The starting design is a 73-residue minibinder that lays an extended strand, two helices and the loop between them against its target, an archaeal YgiT-type zinc finger domain protein.

Target: MECYYCKGAMVRGKTTYTMNGRGYHLLIDEVPAWICQQCGEVYFEGEEVDIIQDLIKTIDSKLAKAQLAKPKPPT

Starting design: SYHATVAVPLPDPSPEQQAAVDALSREATALFNRRMDERMARGEPPSGKTVRLPTPGAPIEEFYETVRRFLND

Computed backbone of the complex, before any changes:
């Protein structure tokens, strides 16, 4: 498999995935990924992406229901 | 054995708010591990399709759009 950006060789490895969600930061250690040996670009397979999406949707839902962003009692 | 961390930037978190954030991180870790374990137990072959996800600084809408196009094609 060749990197789409630079045509370098891709290797199967692990990466730390980070993103900024709606009102939070997500970090996932040791996510399996394809990593370009030449440019360092990281590519994820559909299975990882699907699971990451489900995780993000779950976090968004729980934050909307939790009192983290909307404290009920006044200070 | 994956580990997920959810950091919620609260301006003045109470101990209860901090505890809720910690619990969310544990739940996220448990969910991710469960889904990855289920995938491995199914033994599904790789799809052969890959995608580059948006950078961490990009808006979350870019992530959803990228994934939507990638998974729903």
């Amino acid at each position: 498999m060749e990197c789409y950006y630079c045509k370098g060789a891709m290797v199967r490895g692990k990466t730390t995935y980070t993103m900024n969600g709606r009102g939070y930061h997500l970090l996932i250690d040791e996510v399996p990924a394809w990593i370009c040996q030449q440019c360092g670009e990281v590519y994820f397979e559909g299975e990882e992406v699907d699971i990451i999406q489900d995780l993000i949707k779950t976090i968004d839902s729980k934050l909307a229901k939790a009192q983290l962003a909307k404290p009920k009692p006044p200070t | 054995s994956y580990h997920a961390t959810v950091a919620v930037p609260l301006p003045d978190p109470s101990p209860e708010q901090q505890a809720a954030v910690d619990a969310l991180s544990r739940e996220a870790t448990a969910l991710f591990n469960r889904r990855m374990d289920e995938r491995m137990a199914r033994g599904e072959p790789p799809s052969g399709k890959t995608v580059r996800l948006p950078t961490p600084g990009a808006p979350i809408e870019e992530f959803y759009e990228t994934v939507r196009r990638f998974l729903n094609d």

The binder's N-terminal segment pairs with the target's strand from H25 to D29. Its first helix sets L24, L31, F32 and M36 against a largely hydrophobic surface that includes the target's I51, L55 and I59. The long loop runs past the target's F44 and Y17, and the second helix lies across the target's M19, V49 and I56. All structures and effects here come from computer prediction, and none has been confirmed by experiment.

What does L71R do at the end of the binder's second helix? Predicted affinity is essentially unchanged. Leucine only rests against the target's D50, whereas arginine forms a salt bridge with it and a hydrogen bond to the target's Q53. Meanwhile the binder's Y64 and V67 lose some packing, which may cancel the gain. The starting design stays the best so far.

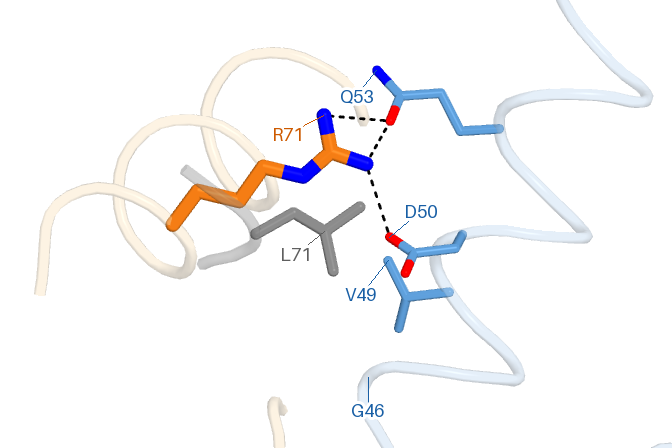
L71R beside the target's D50 and Q53, with the old side chain gray, the new one orange and target residues blue. Here and below, any dashes link polar atoms that lie close in one sampled model; only those that persist from model to model count as bonds in the text.

What about L71Q, together with A20E in the first helix? Predicted binding is about the same, and neither edit is kept. Glutamine hydrogen bonds to the target's D50 and Q53, and glutamate reaches the target's L68, which alanine only grazes. As with arginine, the binder's V67 loses contact with the target's Q53.

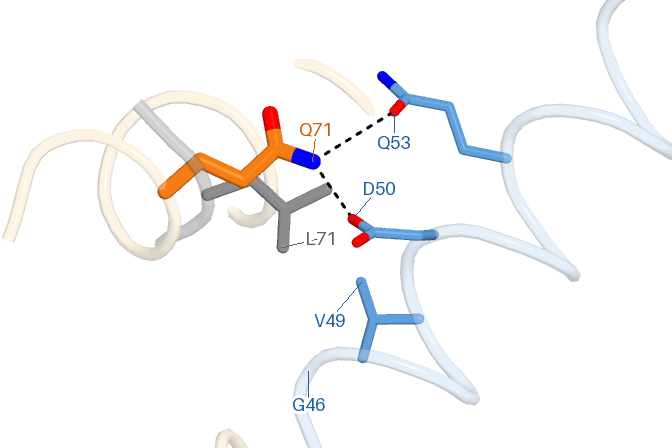
L71Q with the target's G46, V49, D50 and Q53.

Does H3N, near the binder's N-terminus, make a difference? The predicted effect is neutral, so histidine stays. Asparagine keeps the backbone pairing with the target's D29 and adds a side-chain hydrogen bond to it. Such a bond may be worth little where water can serve equally well.

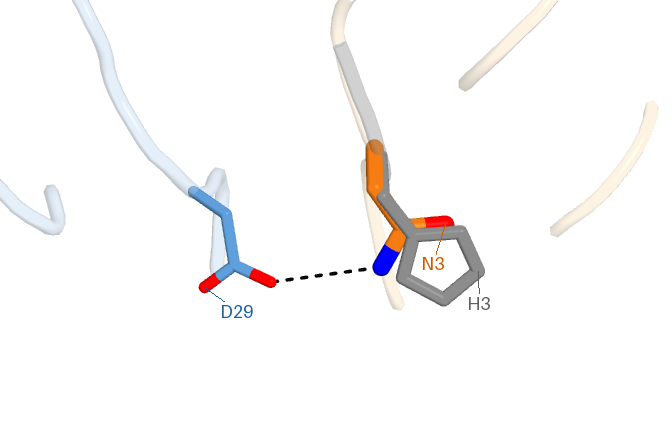
H3N next to the target's D29.

How does the design respond to L53I in the long loop and E61Q in the second helix? This mutant is a poorer predicted binder and is dropped. Leucine touches the target's Y17, F44 and V49, but isoleucine, which branches closer to the backbone, keeps only F44. Glutamine gives up the salt bridge to the target's R22, and the binder's R52 loses its own to the target's E41. Either edit could be responsible.

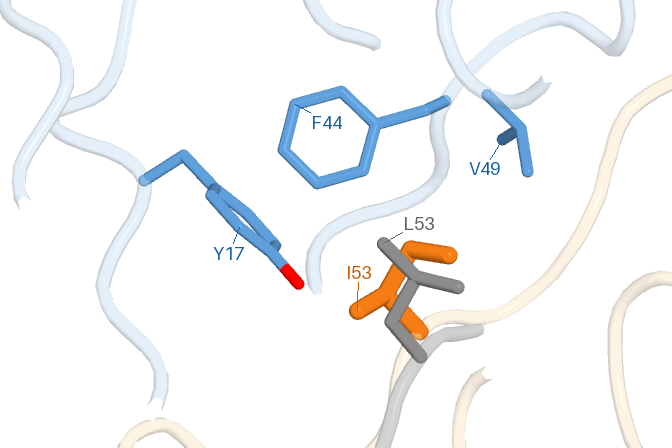
L53I with the target's Y17, F44 and V49.

What happens when two prolines are replaced, by P9R in the strand and P56D in the long loop? Predicted affinity increases, and this mutant becomes the best design so far. Proline has no backbone NH to donate, whereas R9 pairs through its backbone with the target's H25. The strand slides by two residues, so the binder's T5 now pairs with the target's D29 instead of L27, and the binder's Y2 gains contact with the target's K14 and the backbone of E30. D56 loses proline's backbone bond to the target's N20 and only brushes T18. The new strand register is a plausible cause, though the edits are not tested separately.

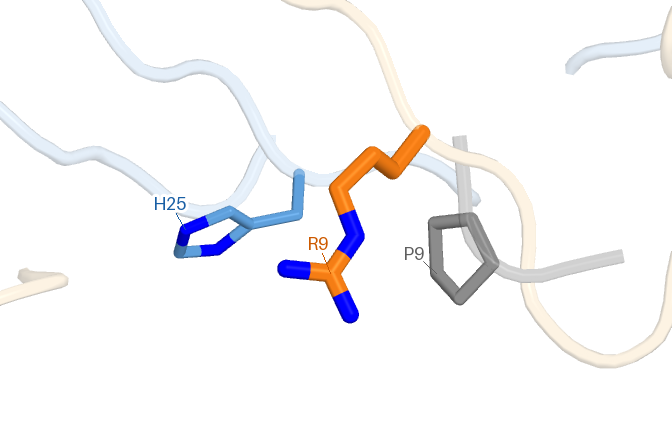
P9R beside the target's H25, with the old binder laid onto the new pose.

What does L71R do in this background? Predicted binding is stronger, and the edit joins the best design so far. Here leucine has no lasting hold on the target, while arginine again engages the target's D50 and Q53. The binder's P54 and D56 also gain backbone bonds to the target's Y17 and T18. Arginine may count this time because it replaces an idle residue, so an edit's value can depend on its background.

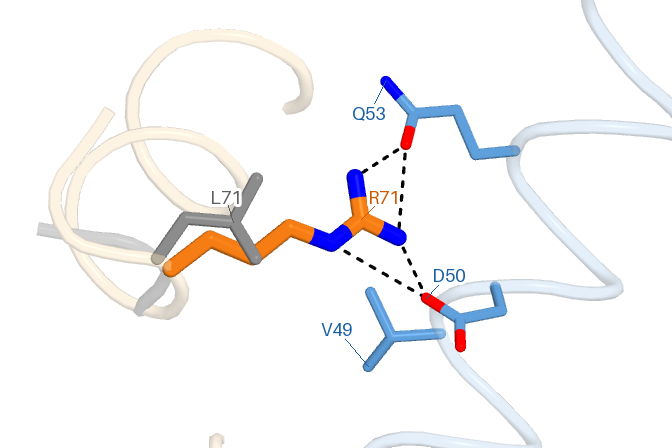
L71R with the target's V49, D50 and Q53.

How do M36W in the first helix and D56V in the long loop fare together? They come out behind in the prediction, and both are discarded. Tryptophan keeps methionine's contacts with the target's P32 and I51 and adds E48. Valine keeps the backbone bonds to the target's T18 and N20, but cannot make aspartate's side-chain hydrogen bonds to T18 and H25. That loss may be the cost, although the bulk of tryptophan could also contribute.

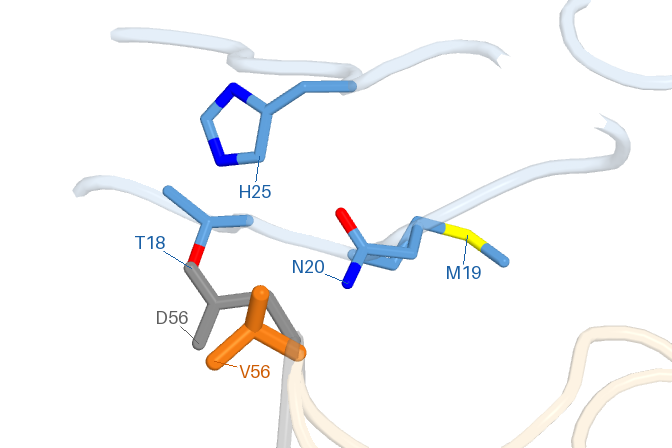
D56V with the target's T18, M19, N20 and H25.

Does E44N, just after the first helix, change anything? Predicted affinity holds level, and the edit is not kept. Glutamate has no consistent partner, while asparagine hydrogen bonds to the target's E47, and the binder's R39 gains a salt bridge to the same residue. These polar contacts may do little more than replace water.

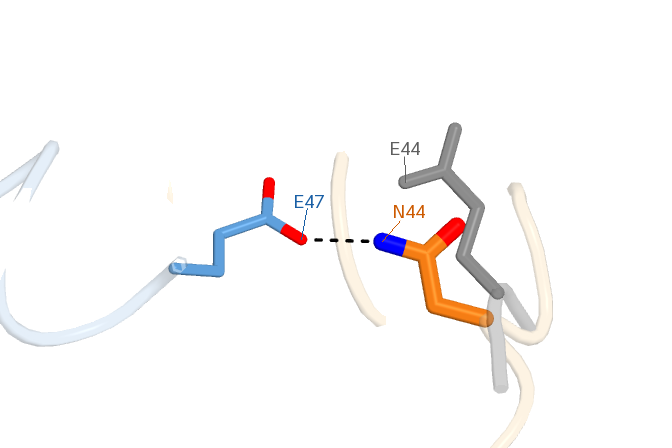
E44N near the target's E47.

What follows from F63L in the second helix? The mutant draws even in the prediction, and phenylalanine stays. The ring touches the target's M19, I52, Q53 and I56, while the smaller leucine keeps only M19. The contacts do not explain why this costs so little.

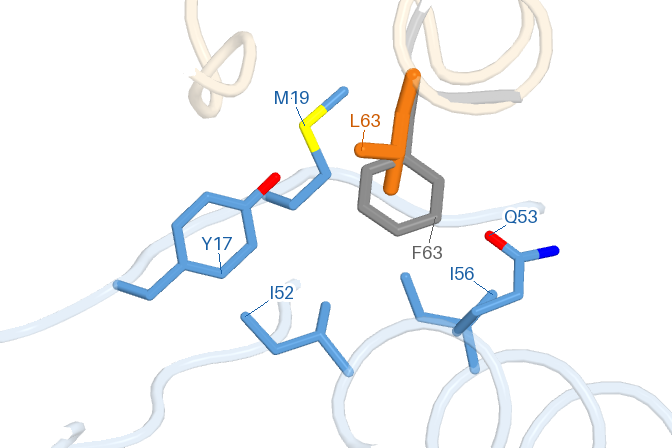
F63L with the target's Y17, M19, I52, Q53 and I56.

What is the effect of R39Y, late in the first helix? The predicted effect is positive, making this the best design so far. Arginine forms salt bridges with the target's E45 and E48, but also brings its positive charge near the target's R12. Tyrosine hydrogen bonds to R12 and E48 and lays its ring against E47, E48 and I51, while the binder's M40 gains contact with the target's P32. A patch of mixed charge with a hydrophobic edge seems to suit a neutral, polar aromatic.

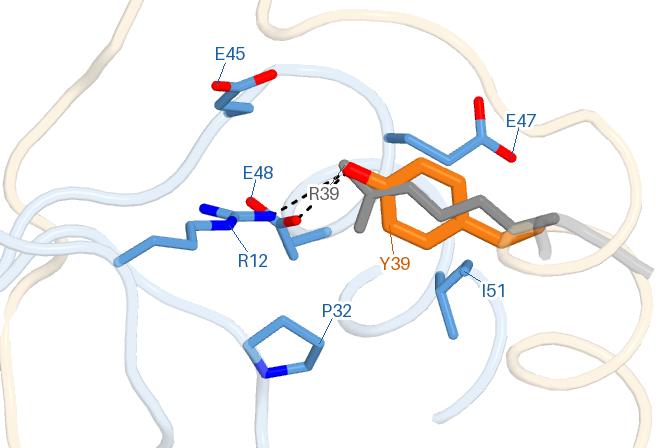
R39Y with the target's R12, P32, E45, E47, E48 and I51.

What does A7S do in the binder's strand? Predicted binding hardly moves, and alanine stays. Both residues pair with the target's L27 through the backbone, and the added hydroxyl finds no partner on the target.

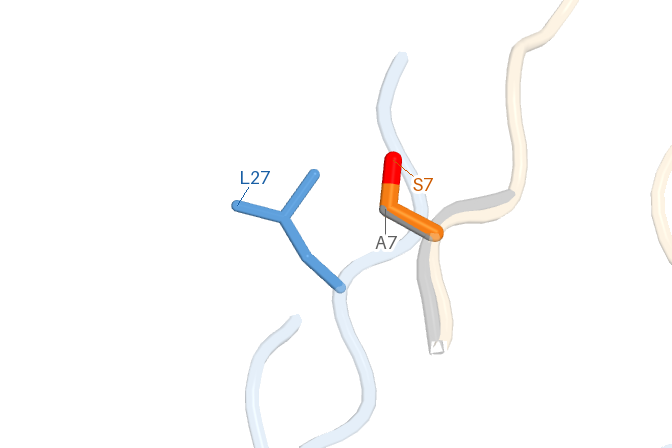
A7S alongside the target's L27.

And P54L, in the long loop? It leaves predicted affinity about where it is and is not carried forward. Leucine loses proline's backbone bond to the target's Y17. The binder's T55 takes over from D56 in pairing with the target's T18, and the binder's L53 pairs with the target's V42. The loop appears to trade one set of bonds for a comparable one.

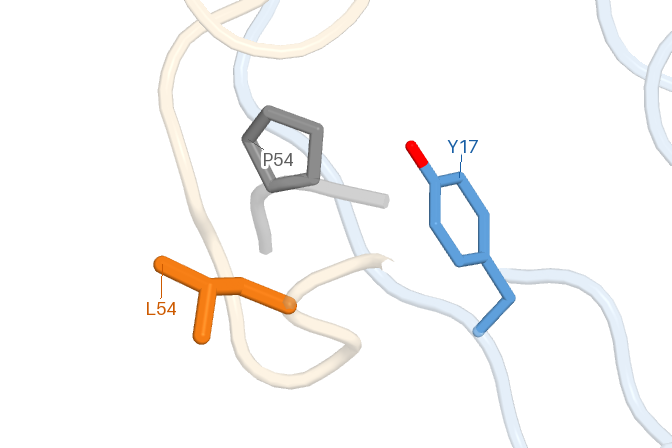
P54L near the target's Y17.

What comes of R52E and A58L, both in the same loop? Predicted affinity decreases, and both are set aside. Arginine forms a salt bridge with the target's E41 and a hydrogen bond to the target's Y5. Glutamate loses both and faces E41 with a matching negative charge. L58 gains a backbone bond to the target's N20, while the binder's L53 loses the target's Y17 and V49. Charge reversal is the likelier culprit, but it is not tested alone.

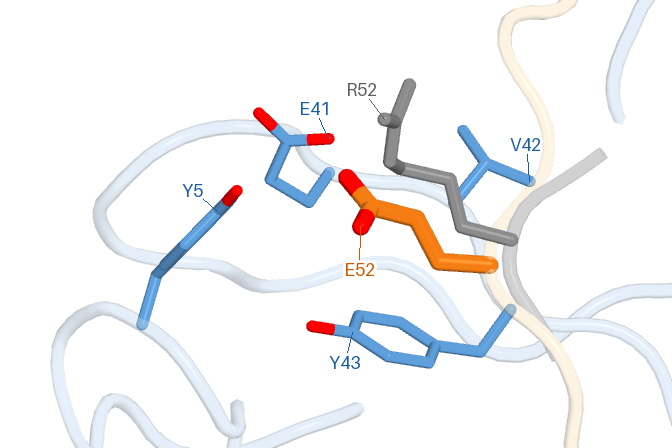
R52E with the target's Y5, E41, V42 and Y43.

How does A7F, a much larger side chain in the strand, behave? It is neither a better nor a poorer predicted binder, and is not kept. The backbone pairing with the target's L27 persists, and the ring now leans on that residue too. With alanine, serine and phenylalanine performing alike, this position seems to contribute mainly its backbone.

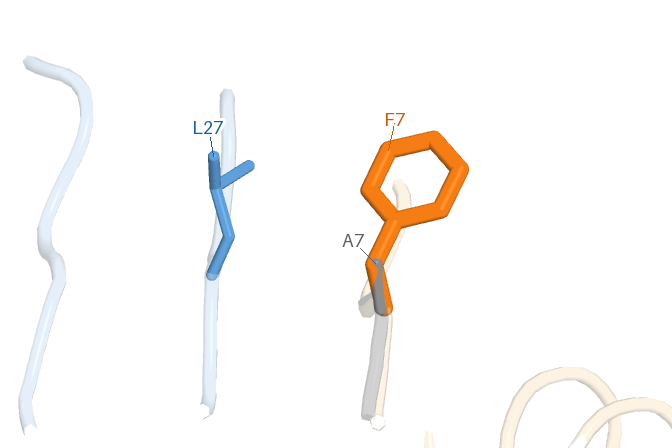
A7F alongside the target's L27.

What does Y2F, which removes a hydroxyl near the binder's N-terminus, do? Predicted binding is weaker, so tyrosine stays. Tyrosine lies against the target's K14, E30 and P32 and hydrogen bonds to the backbone of E30. Phenylalanine retains only P32, suggesting that the hydroxyl holds the ring in place.

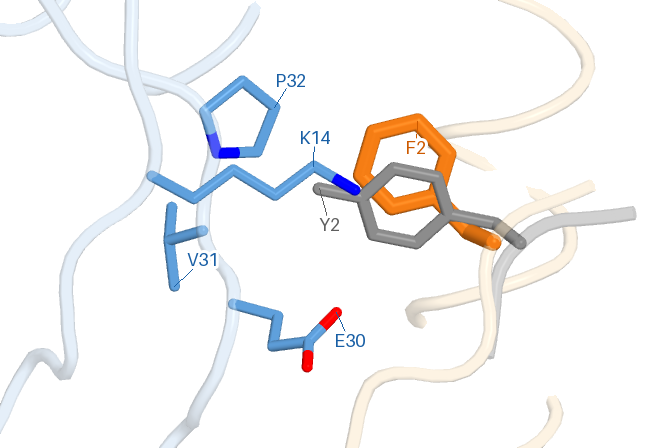
Y2F with the target's K14, E30, V31 and P32.

What about adding a hydroxyl, with F32Y in the first helix? This mutant comes out far behind in the prediction and is rejected. Phenylalanine nestles among the target's I28, V31, I51 and L55. Tyrosine loses V31, and the binder's Y2 loses its hold on the target's K14 and E30. Probably the hydrophobic pocket cannot accommodate a hydroxyl, and the disturbance spreads to the nearby N-terminus.

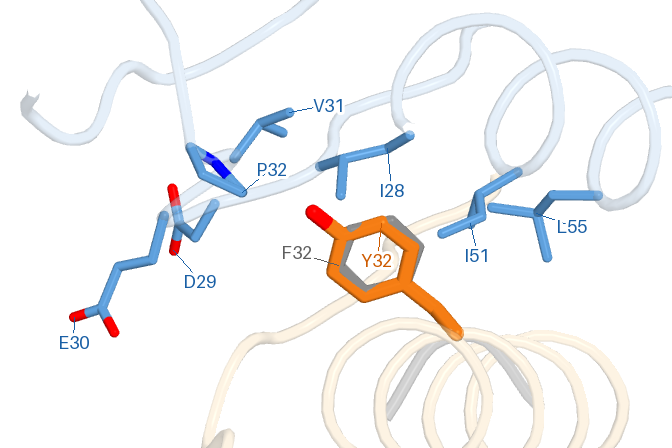
F32Y with the target's I28, V31, I51, L55 and neighboring residues.

Does A58N, in the long loop, alter the picture? The predicted effect is negligible, and alanine stays. Both residues only skim the target's N20, so the interface gains and loses almost nothing.

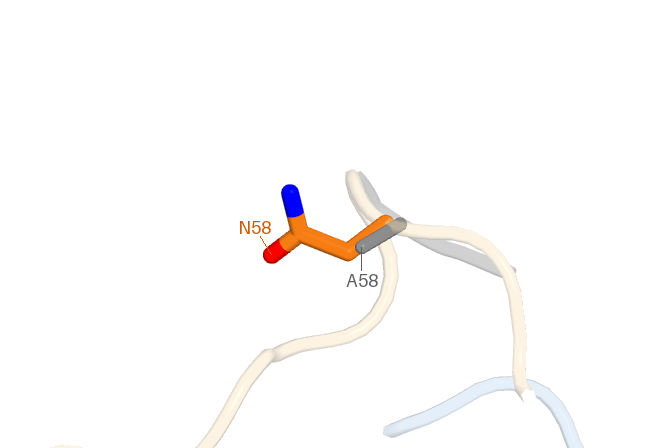
A58N, with no target residue close enough to be drawn.

The best design overall carries P9R, R39Y, P56D and L71R. It is a far better predicted binder than the start, and its interface is modelled with confidence.

Final design: SYHATVAVRLPDPSPEQQAAVDALSREATALFNRRMDEYMARGEPPSGKTVRLPTDGAPIEEFYETVRRFRND

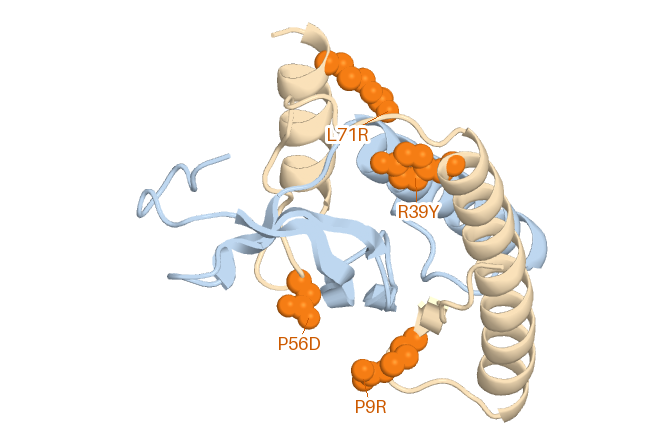
The whole final complex, with the target pale blue, the binder pale orange and side chains that differ from the start as orange spheres.

So what does this target want? The predictions favor a binder strand whose positions 5, 7 and 9 pair with the target's D29, L27 and H25, with a backbone NH available at 9 and freedom of side chain at 7. They favor phenylalanine at binder position 32, in the target's hydrophobic pocket, and tyrosine at 2 and 39, where a ring can pack while its hydroxyl finds a partner. Arginine at 71 suits the target's D50 and Q53, at least once the strand has shifted.

On the weaker evidence of paired edits, they also favor the binder's R52 opposite the target's E41, L53 against the target's Y17, F44 and V49, D56 beside the target's T18 and H25, and E61 opposite the target's R22. They argue against a hydroxyl at binder position 32, removing the one at 2, and placing like charges opposite the target's R12 or E41. Extra polar contacts from binder positions 3 and 44 bring no predicted gain.